The site on the bacterial reactive intermediate/imine deaminase is made of loops that mix aliphatic side chains, aromatic rings, charged groups and exposed backbone. A binder, here a nanobody, has to cover the nonpolar surface while giving the polar groups it buries a substitute for water.

Target sequence: MPDSATPNATERGDTMHLRNSPDLIQPLGHYSHVAIHGGLVYVSGQLPVDRHGTALSDQAFDVQARQVLHNLDRCLITADTDRSRLVSVTVYVTDVGQWPTFDAIYADWIGQHRPARAVTGASRLHYGAAVEVQAVAALS

Starting nanobody: QLQLVESGGGLVQAGGSMRLSCAASGSIKVYLMGWHRQAPGKQRELVAAILFFSTYYDDSVKGRFTISRDNTKNTVYLQMNSLKVEDTAVYYCARGLTENDANTYWGQGTQVTVSS

Structure prediction before any mutation:
């Protein structure tokens, strides 16, 4: 019975894996959607761009926020994990007055899970976006 | 219905330069825009793409081709330098990324011929 054929978690954690979601627009720069190392999934900052390459920056903040959280879900699925495994969530907004709107959407989305979280203002975001989310998750 | 009109193609000697333009009948500001090419007997391939300030280039053209845009003119450009015979193709402007996406709009194409 081969019980040692699979590398231990430390050996797999020493290898870097880079993946892109097939459900999102492919990265247009020198990055991947997710980097997996040391048992953790590092998710690149997600912006409100749909799978067709349309930036939703001309849409209302709530539309942008929902797209960003959707994109984050796609990235987590690509890394074989999900939002219940989030460790840290960093939210960038260009208007801190929109935080209550984001917080309501996020609360519904995250459910009972309470990962570490930061919310910060940014003067500008790529694509003219109003919100961006960067995250770290644990492997399942 | 979005219209895309390419111009600037023609005949050029290897090592030369050429600039393609793609005039759109509507705003391109929030949309992924791209240049594709199709050589005789080959599949259409993505050459370069741009969304705001983010760009993509196929490895065969990196360092030689530059995509840019002017949102006030609704125009996308492809500057092609150090042209090679293998760059010979019909070049198509697109809004969107692939033929398989029903939301992708295509121009009629402009021929680029690089002679040795």
């Amino acid at each position: 019975m081969p019980d040692s054929a699979t590398p231990n978690a430390t050996e797999r954690g020493d290898t870097m894996h880079l993946r892109n979601s097939p459900d999102l627009i492919q990265p247009l720069g020198h990055y991947s959607h997710v980097a997996i190392h040391g048992g953790l999934v590092y998710v690149s900052g997600q912006l409100p761009v749909d799978r067709h390459g349309t930036a939703l920056s001309d849409q209302a903040f709530d539309v942008q926020a929902r797209q960003v959280l959707h994109n984050l879900d796609r990235c987590l699925i690509t890394a074989d994990t999900d939002r219940s495994r989030l460790v840290s969530v960093t939210v960038y907004v260009t208007d801190v007055g929109q935080w209550p709107t984001f917080d309501a959407i996020y609360a519904d989305w995250i459910g009972q899970h309470r990962p570490a979280r930061a919310v910060t203002g940014a003067s500008r975001l790529h694509y003219g976006a109003a919100v961006e989310v960067q995250a770290v998750a644990a492997l399942s | 219905q979005l219209q895309l009109v390419e111009s600037g193609g023609g005949l050029v000697q290897a090592g030369g330069s050429m600039r393609l333009s793609c005039a759109a009948s509507g705003s391109i500001k929030v949309y992924l825009m791209g240049w594709h090419r199709q050589a005789p007997g080959k599949q259409r391939e993505l050459v370069a793409a741009i969304l705001f300030f983010s760009t993509y280039y196929d490895d065969s053209v990196k360092g030689r081709f530059t995509i840019s845009r002017d949102n006030t003119k609704n125009t996308v450009y492809l500057q092609m330098n150090s042209l090679k015979v293998e760059d010979t193709a019909v070049y198509y402007c697109a809004r969107g990324l692939t033929e398989n996406d029903a939301n992708t709009y295509w121009g009629q194409g402009t021929q680029v011929t690089v002679s040795s």

All structures and binding effects are computational predictions, and none comes from experiment. Residues are numbered sequentially along each chain rather than by an antibody scheme.

At the start, the binder's CDR1 lies along target G53 to A55 and reaches I25 and L28. CDR2 meets target L28, V49 and Y127, and CDR3 meets target H52. Each variant is built on the template, meaning the best design so far.

## Variant 1: G96S

Binder G96, in CDR3, only grazes target H52. G96S is predicted to render the binder far less potent at binding the target, and the template stands. The variant has no reliable modelled pose. The position may lack room for a side chain, or may need a backbone shape that favors glycine.

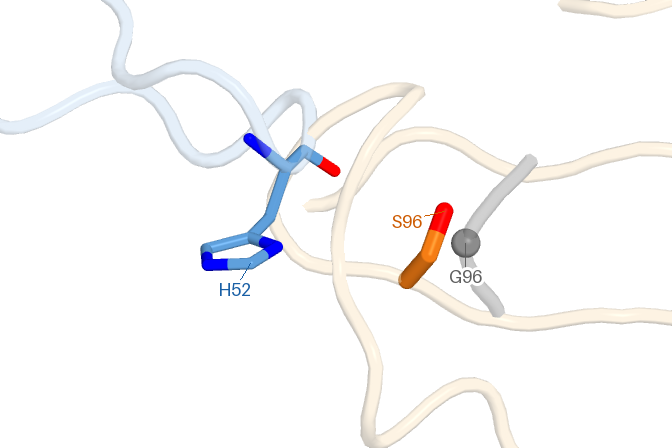
G96S laid onto the template's pose near target H52, with the old side chain gray, the new one orange and target residues blue. Only one of the repeated predictions is pictured each time, with dashes for its possible hydrogen bonds; the text counts only contacts that most of the models share.

## Variant 2: Y31R+L32K

In CDR1, binder Y31 rests on target T54, while binder L32 contacts target I25, L28 and G53 and shares a backbone hydrogen bond with G53. In predicted binding, Y31R+L32K versus the template gives a large advantage to the template. No dependable complex emerges. Burying lysine in a nonpolar patch is a plausible cost, but the swaps cannot be separated.

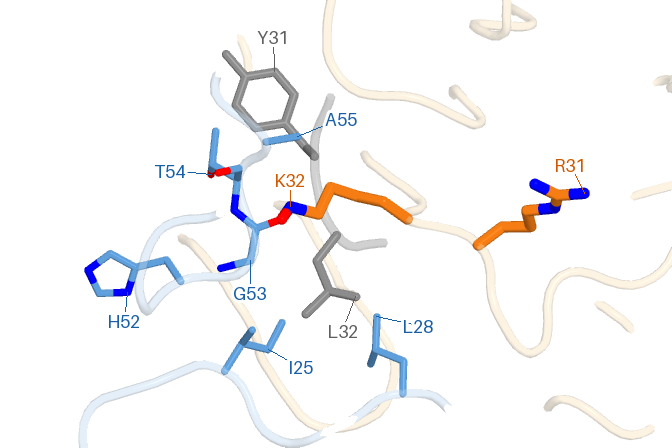
Y31R+L32K with target I25, L28, H52, G53, T54 and A55.

## Variant 3: L51W

Binder L51, in CDR2, sits against target L28, V49 and Y127. L51W is expected to make a much looser binder than the template and is dropped. Its placement is uncertain, but tryptophan is probably too bulky for the space that leucine fills.

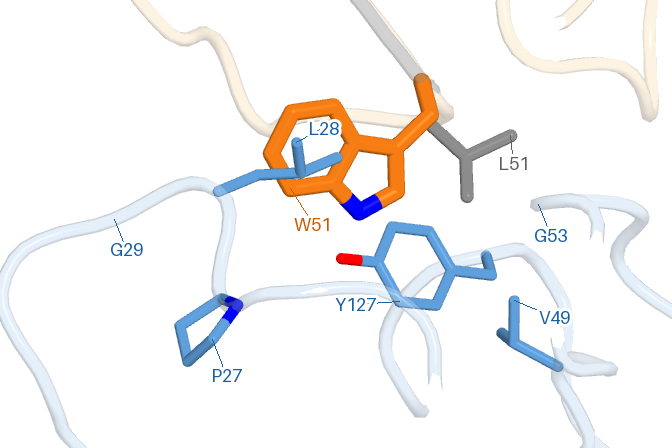
L51W laid onto the template's pose, with target residues including L28, V49 and Y127.

## Variant 4: S54I

Binder S54, in CDR2, touches target L28 and Y127 and hydrogen-bonds to the latter. The S54I variant's computed affinity for the target decreases, so serine stays. The new contacts cannot be assigned reliably. Isoleucine has no hydroxyl and adds branched bulk, and either change could be responsible.

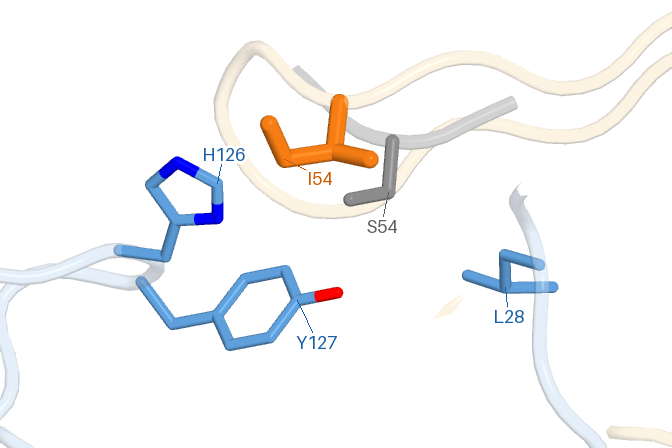
S54I with target L28, H126 and Y127.

## Variant 5: L51W+D101E

The swap of binder L51, beside target L28, V49 and Y127, is now paired with a longer acid at CDR3 D101, which contacts and hydrogen-bonds to target H52. The L51W+D101E variant is expected to show far weaker binding than the template and is set aside. It has no trustworthy pose. L51W alone is damaging enough to account for this, so the effect of D101E is unknown.

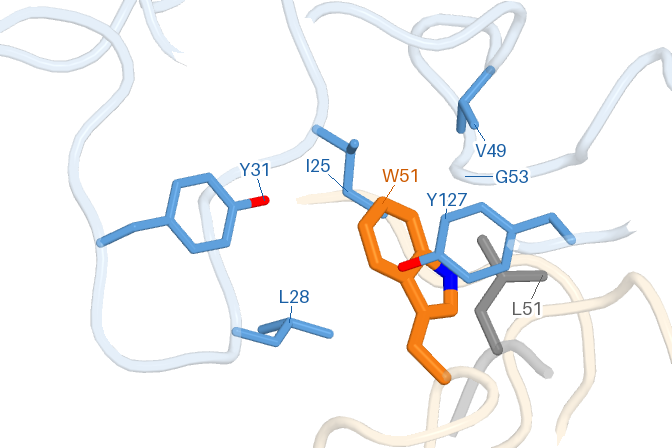
L51W with target residues including L28, V49 and Y127.

## Variant 6: F52M+Y56I

In CDR2, binder F52 leans on target Y127, and binder Y56 just brushes target L28. F52M+Y56I is predicted to render the binder far less potent at binding the target, and neither swap is kept. The bound geometry is unresolved. Loss of the ring against Y127 may matter, although Y56I could also contribute.

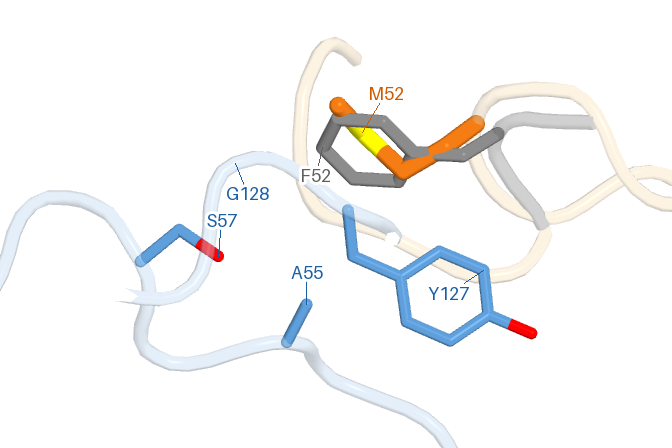
F52M with target A55, S57, Y127 and G128.

## Variant 7: V30N

Binder V30, in CDR1, lies against target A55, and their backbones share a hydrogen bond. For V30N versus the template, the predicted binding advantage goes to the variant, which becomes the template. N30 keeps these interactions and adds a hydrogen bond to target D58. The gain likely arises because an amide can donate to that carboxylate, whereas valine's side chain cannot.

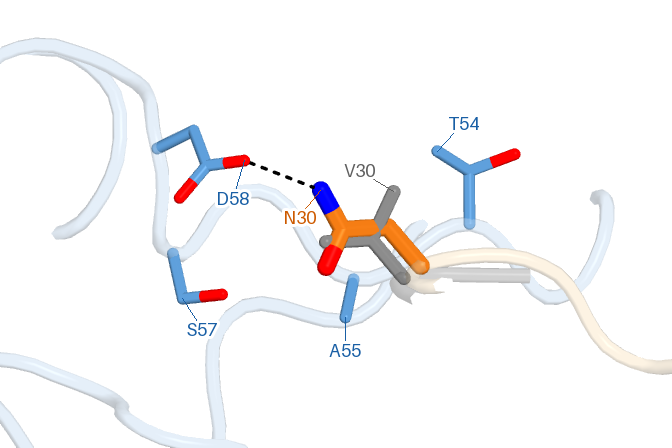
V30N with target T54, A55, S57 and D58.

## Variant 8: L97A

Binder L97, in CDR3, makes only glancing contact with target I25, R51 and H52. L97A is predicted to make a much tighter binder than the template and is carried forward with V30N. A97 settles against target H52 and forms a backbone-to-backbone hydrogen bond with it, while binder L32 loses contact with target I25. The smaller side chain probably lets the main chains approach closely enough to pair.

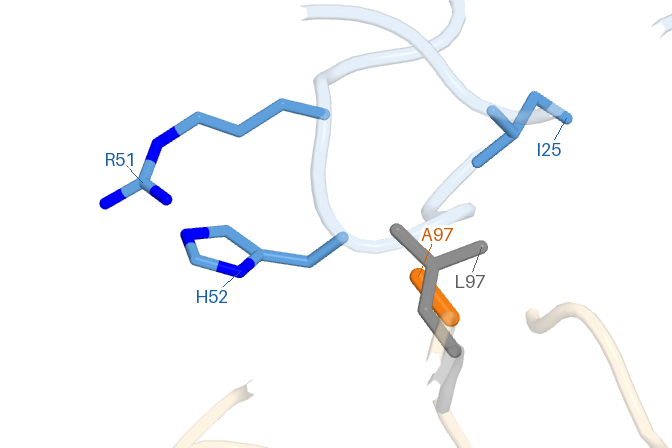
L97A with target I25, R51 and H52.

## Variant 9: F52I

Binder F52, the CDR2 ring against target Y127, is swapped for isoleucine. The F52I variant's modelled affinity for the target decreases sharply, and the template is unchanged. I52 still touches Y127, but the binder shifts its pose. A branched aliphatic group may be unable to reproduce the fit of a flat ring against tyrosine.

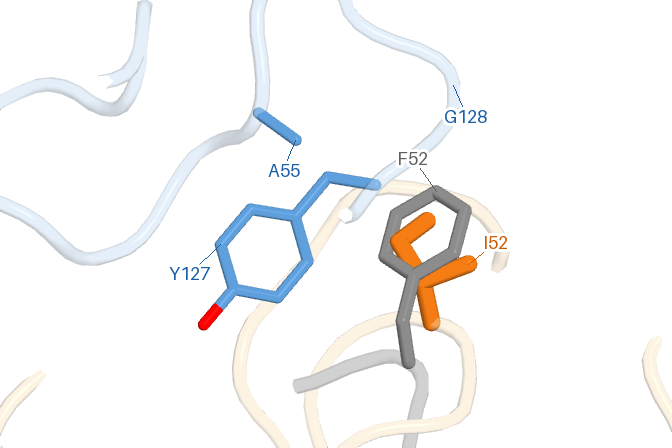
F52I with target A55, Y127 and G128.

## Variant 10: F52Y

This swap adds a hydroxyl to the ring of binder F52, next to target Y127. The F52Y variant is expected to show binding on par with the template, which keeps phenylalanine. Y52 preserves the contact and hydrogen-bonds to the backbone of Y127. The ring appears to be what counts, and the new bond may only repay the cost of taking the hydroxyl out of water.

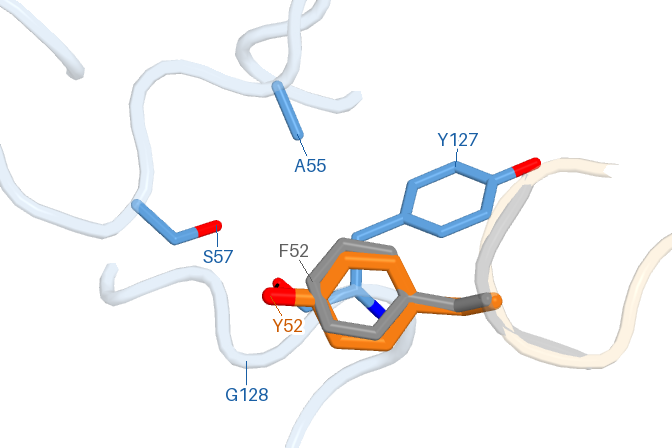
F52Y with target A55, S57, Y127 and G128.

## Variant 11: L32S

In the current template, binder L32 of CDR1 contacts target L28 and G53 and pairs with the backbone of G53. L32S is computed to render the binder far less potent at binding the target, so leucine remains. No credible pose is obtained. Serine could in principle make the same backbone bond, which points to the lost nonpolar side chain, in line with the variant containing L32K.

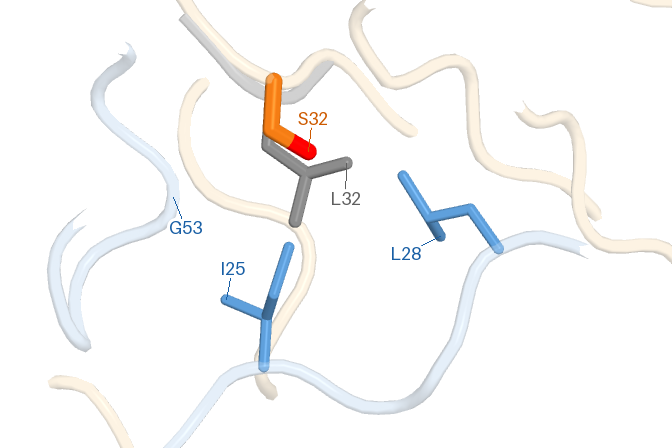
L32S laid onto the template's pose, with target I25, L28 and G53.

## Variant 12: F53D+Y56R

In CDR2, binder F53 has no consistent target contact, and binder Y56 only skims target L28. Comparing F53D+Y56R with the template gives the variant the advantage in predicted binding, and both swaps join the template. D53 touches and hydrogen-bonds to target H126. R56 lies along target Q26 and L28 and hydrogen-bonds to the backbone of P27. Aspartate can accept a bond from histidine and arginine can donate to a carbonyl, so either or both may supply the gain.

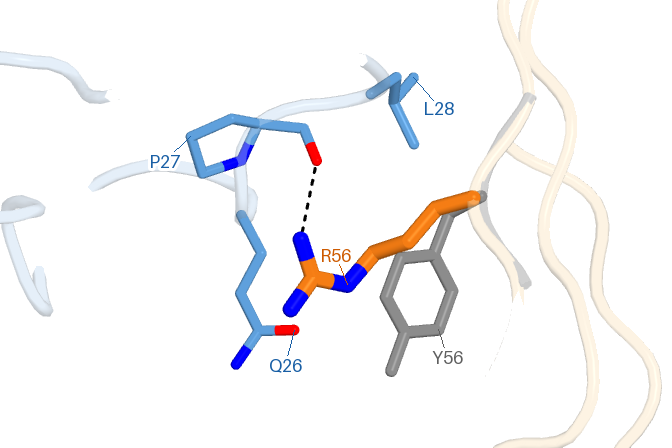
Y56R with target Q26, P27 and L28.

## Variant 13: A102P

Binder A102, in CDR3, makes no lasting contact with the target. A102P is predicted to make the binder neither tighter nor looser than the template and is not adopted. P102 also has no steady partner, and binder R56 loses its hydrogen bond to target P27. That bond may contribute little, or a stiffer loop may offset its loss.

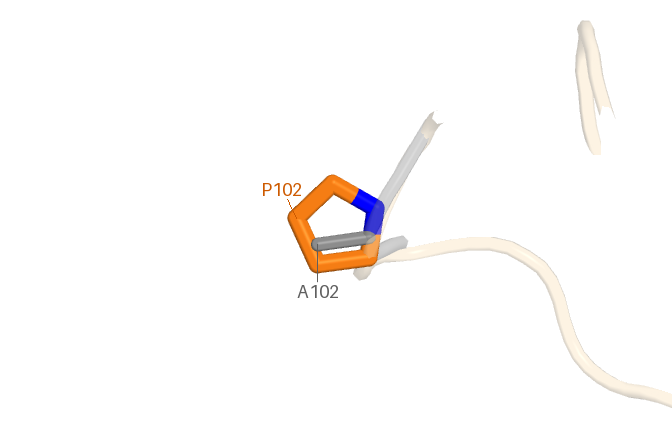
A102P, with no target residue close enough to be drawn.

## Variant 14: R56Y+A97G

Binder R56 in CDR2 spans target Q26 to L28, and binder A97 in CDR3 rests on target H52 and pairs with its backbone. The R56Y+A97G variant's predicted affinity for the target decreases greatly, and the template holds. Y56 retains contact only with Q26, while the backbone of G97 bonds to target T54 instead of H52. Binder D101 loses H52 altogether, and binder N103 loses its hydrogen bond to it. Flexible glycine may let CDR3 slip, although the share due to R56Y is not isolated.

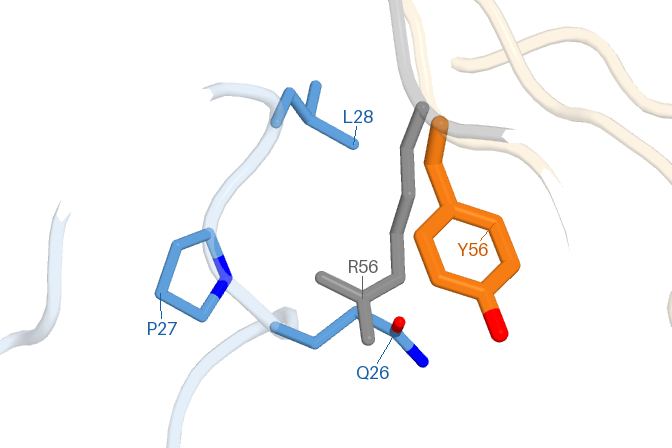
R56Y with target Q26, P27 and L28.

## Variant 15: S54Y+D101L

Binder S54 in CDR2 touches target L28 and hydrogen-bonds to target Y127, while binder D101 in CDR3 bonds to target H52. The S54Y+D101L variant is expected to show much weaker binding than the template and is discarded. Y54 contacts target H126 and Y127 and bonds to H126, but gives up L28 and the bond to Y127. L101 has no stable contact. Binder D53 and N103 lose their bonds to target H126 and H52, respectively, while binder E99 gains contact with target Q26. Disrupted polar contacts in both loops probably explain the loss, which cannot be assigned to one swap.

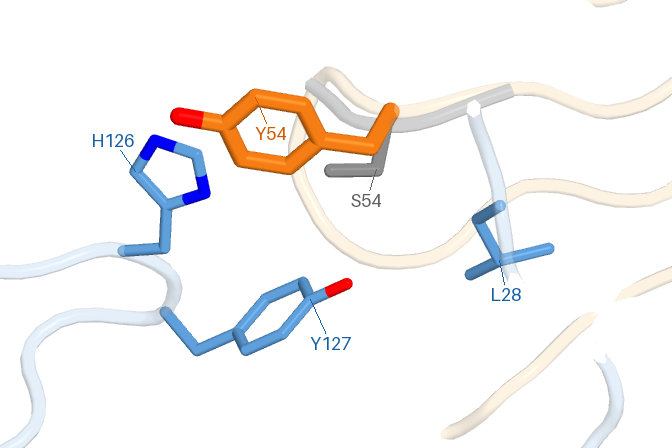
S54Y with target L28, H126 and Y127.

## What the target wants from a binder

The best design is V30N+F53D+Y56R+L97A. It has a confidently modelled interface and is predicted to bind far better than the start.

Final sequence: QLQLVESGGGLVQAGGSMRLSCAASGSIKNYLMGWHRQAPGKQRELVAAILFDSTRYDDSVKGRFTISRDNTKNTVYLQMNSLKVEDTAVYYCARGATENDANTYWGQGTQVTVSS

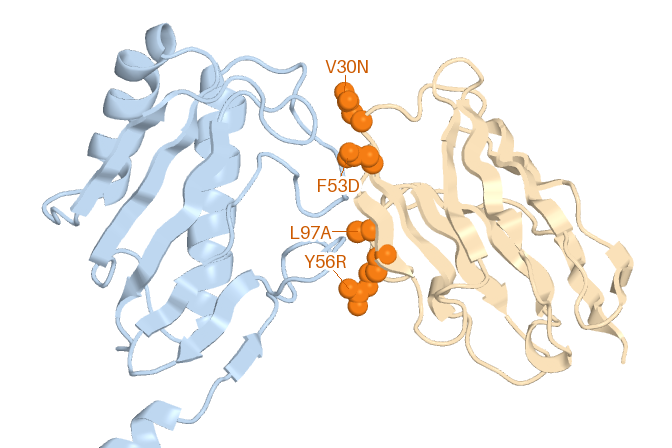
The final complex, with the target pale blue, the binder pale orange and the side chains that differ from the start as orange spheres.

The predictions favor a closely fitted nonpolar center. Leucines at binder positions 32 and 51 cover target I25, L28 and V49, while phenylalanine or tyrosine at 52 and a small, hydrogen-bonding serine at 54 meet target Y127.

Around this center, they favor backbone pairing of binder positions 30, 32 and 97 with target A55, G53 and H52, respectively. Asparagine at 30 also reaches target D58. In CDR3, glycine at 96 and alanine at 97 are preferred, with polar D101 and N103 holding target H52. Binder D53 and R56, supported as a pair, extend the interface to target H126 and Q26 to L28.

The predictions disfavor tryptophan at binder position 51, serine at 32 or 96, isoleucine at 52 or 54, and leucine at 97. Glycine at 97, tyrosine at 54 and leucine at 101 are suspect, though seen only in combined swaps. Overall, they reward side chains sized to let the backbones meet, with polar partners at the rim, over added hydrophobic bulk.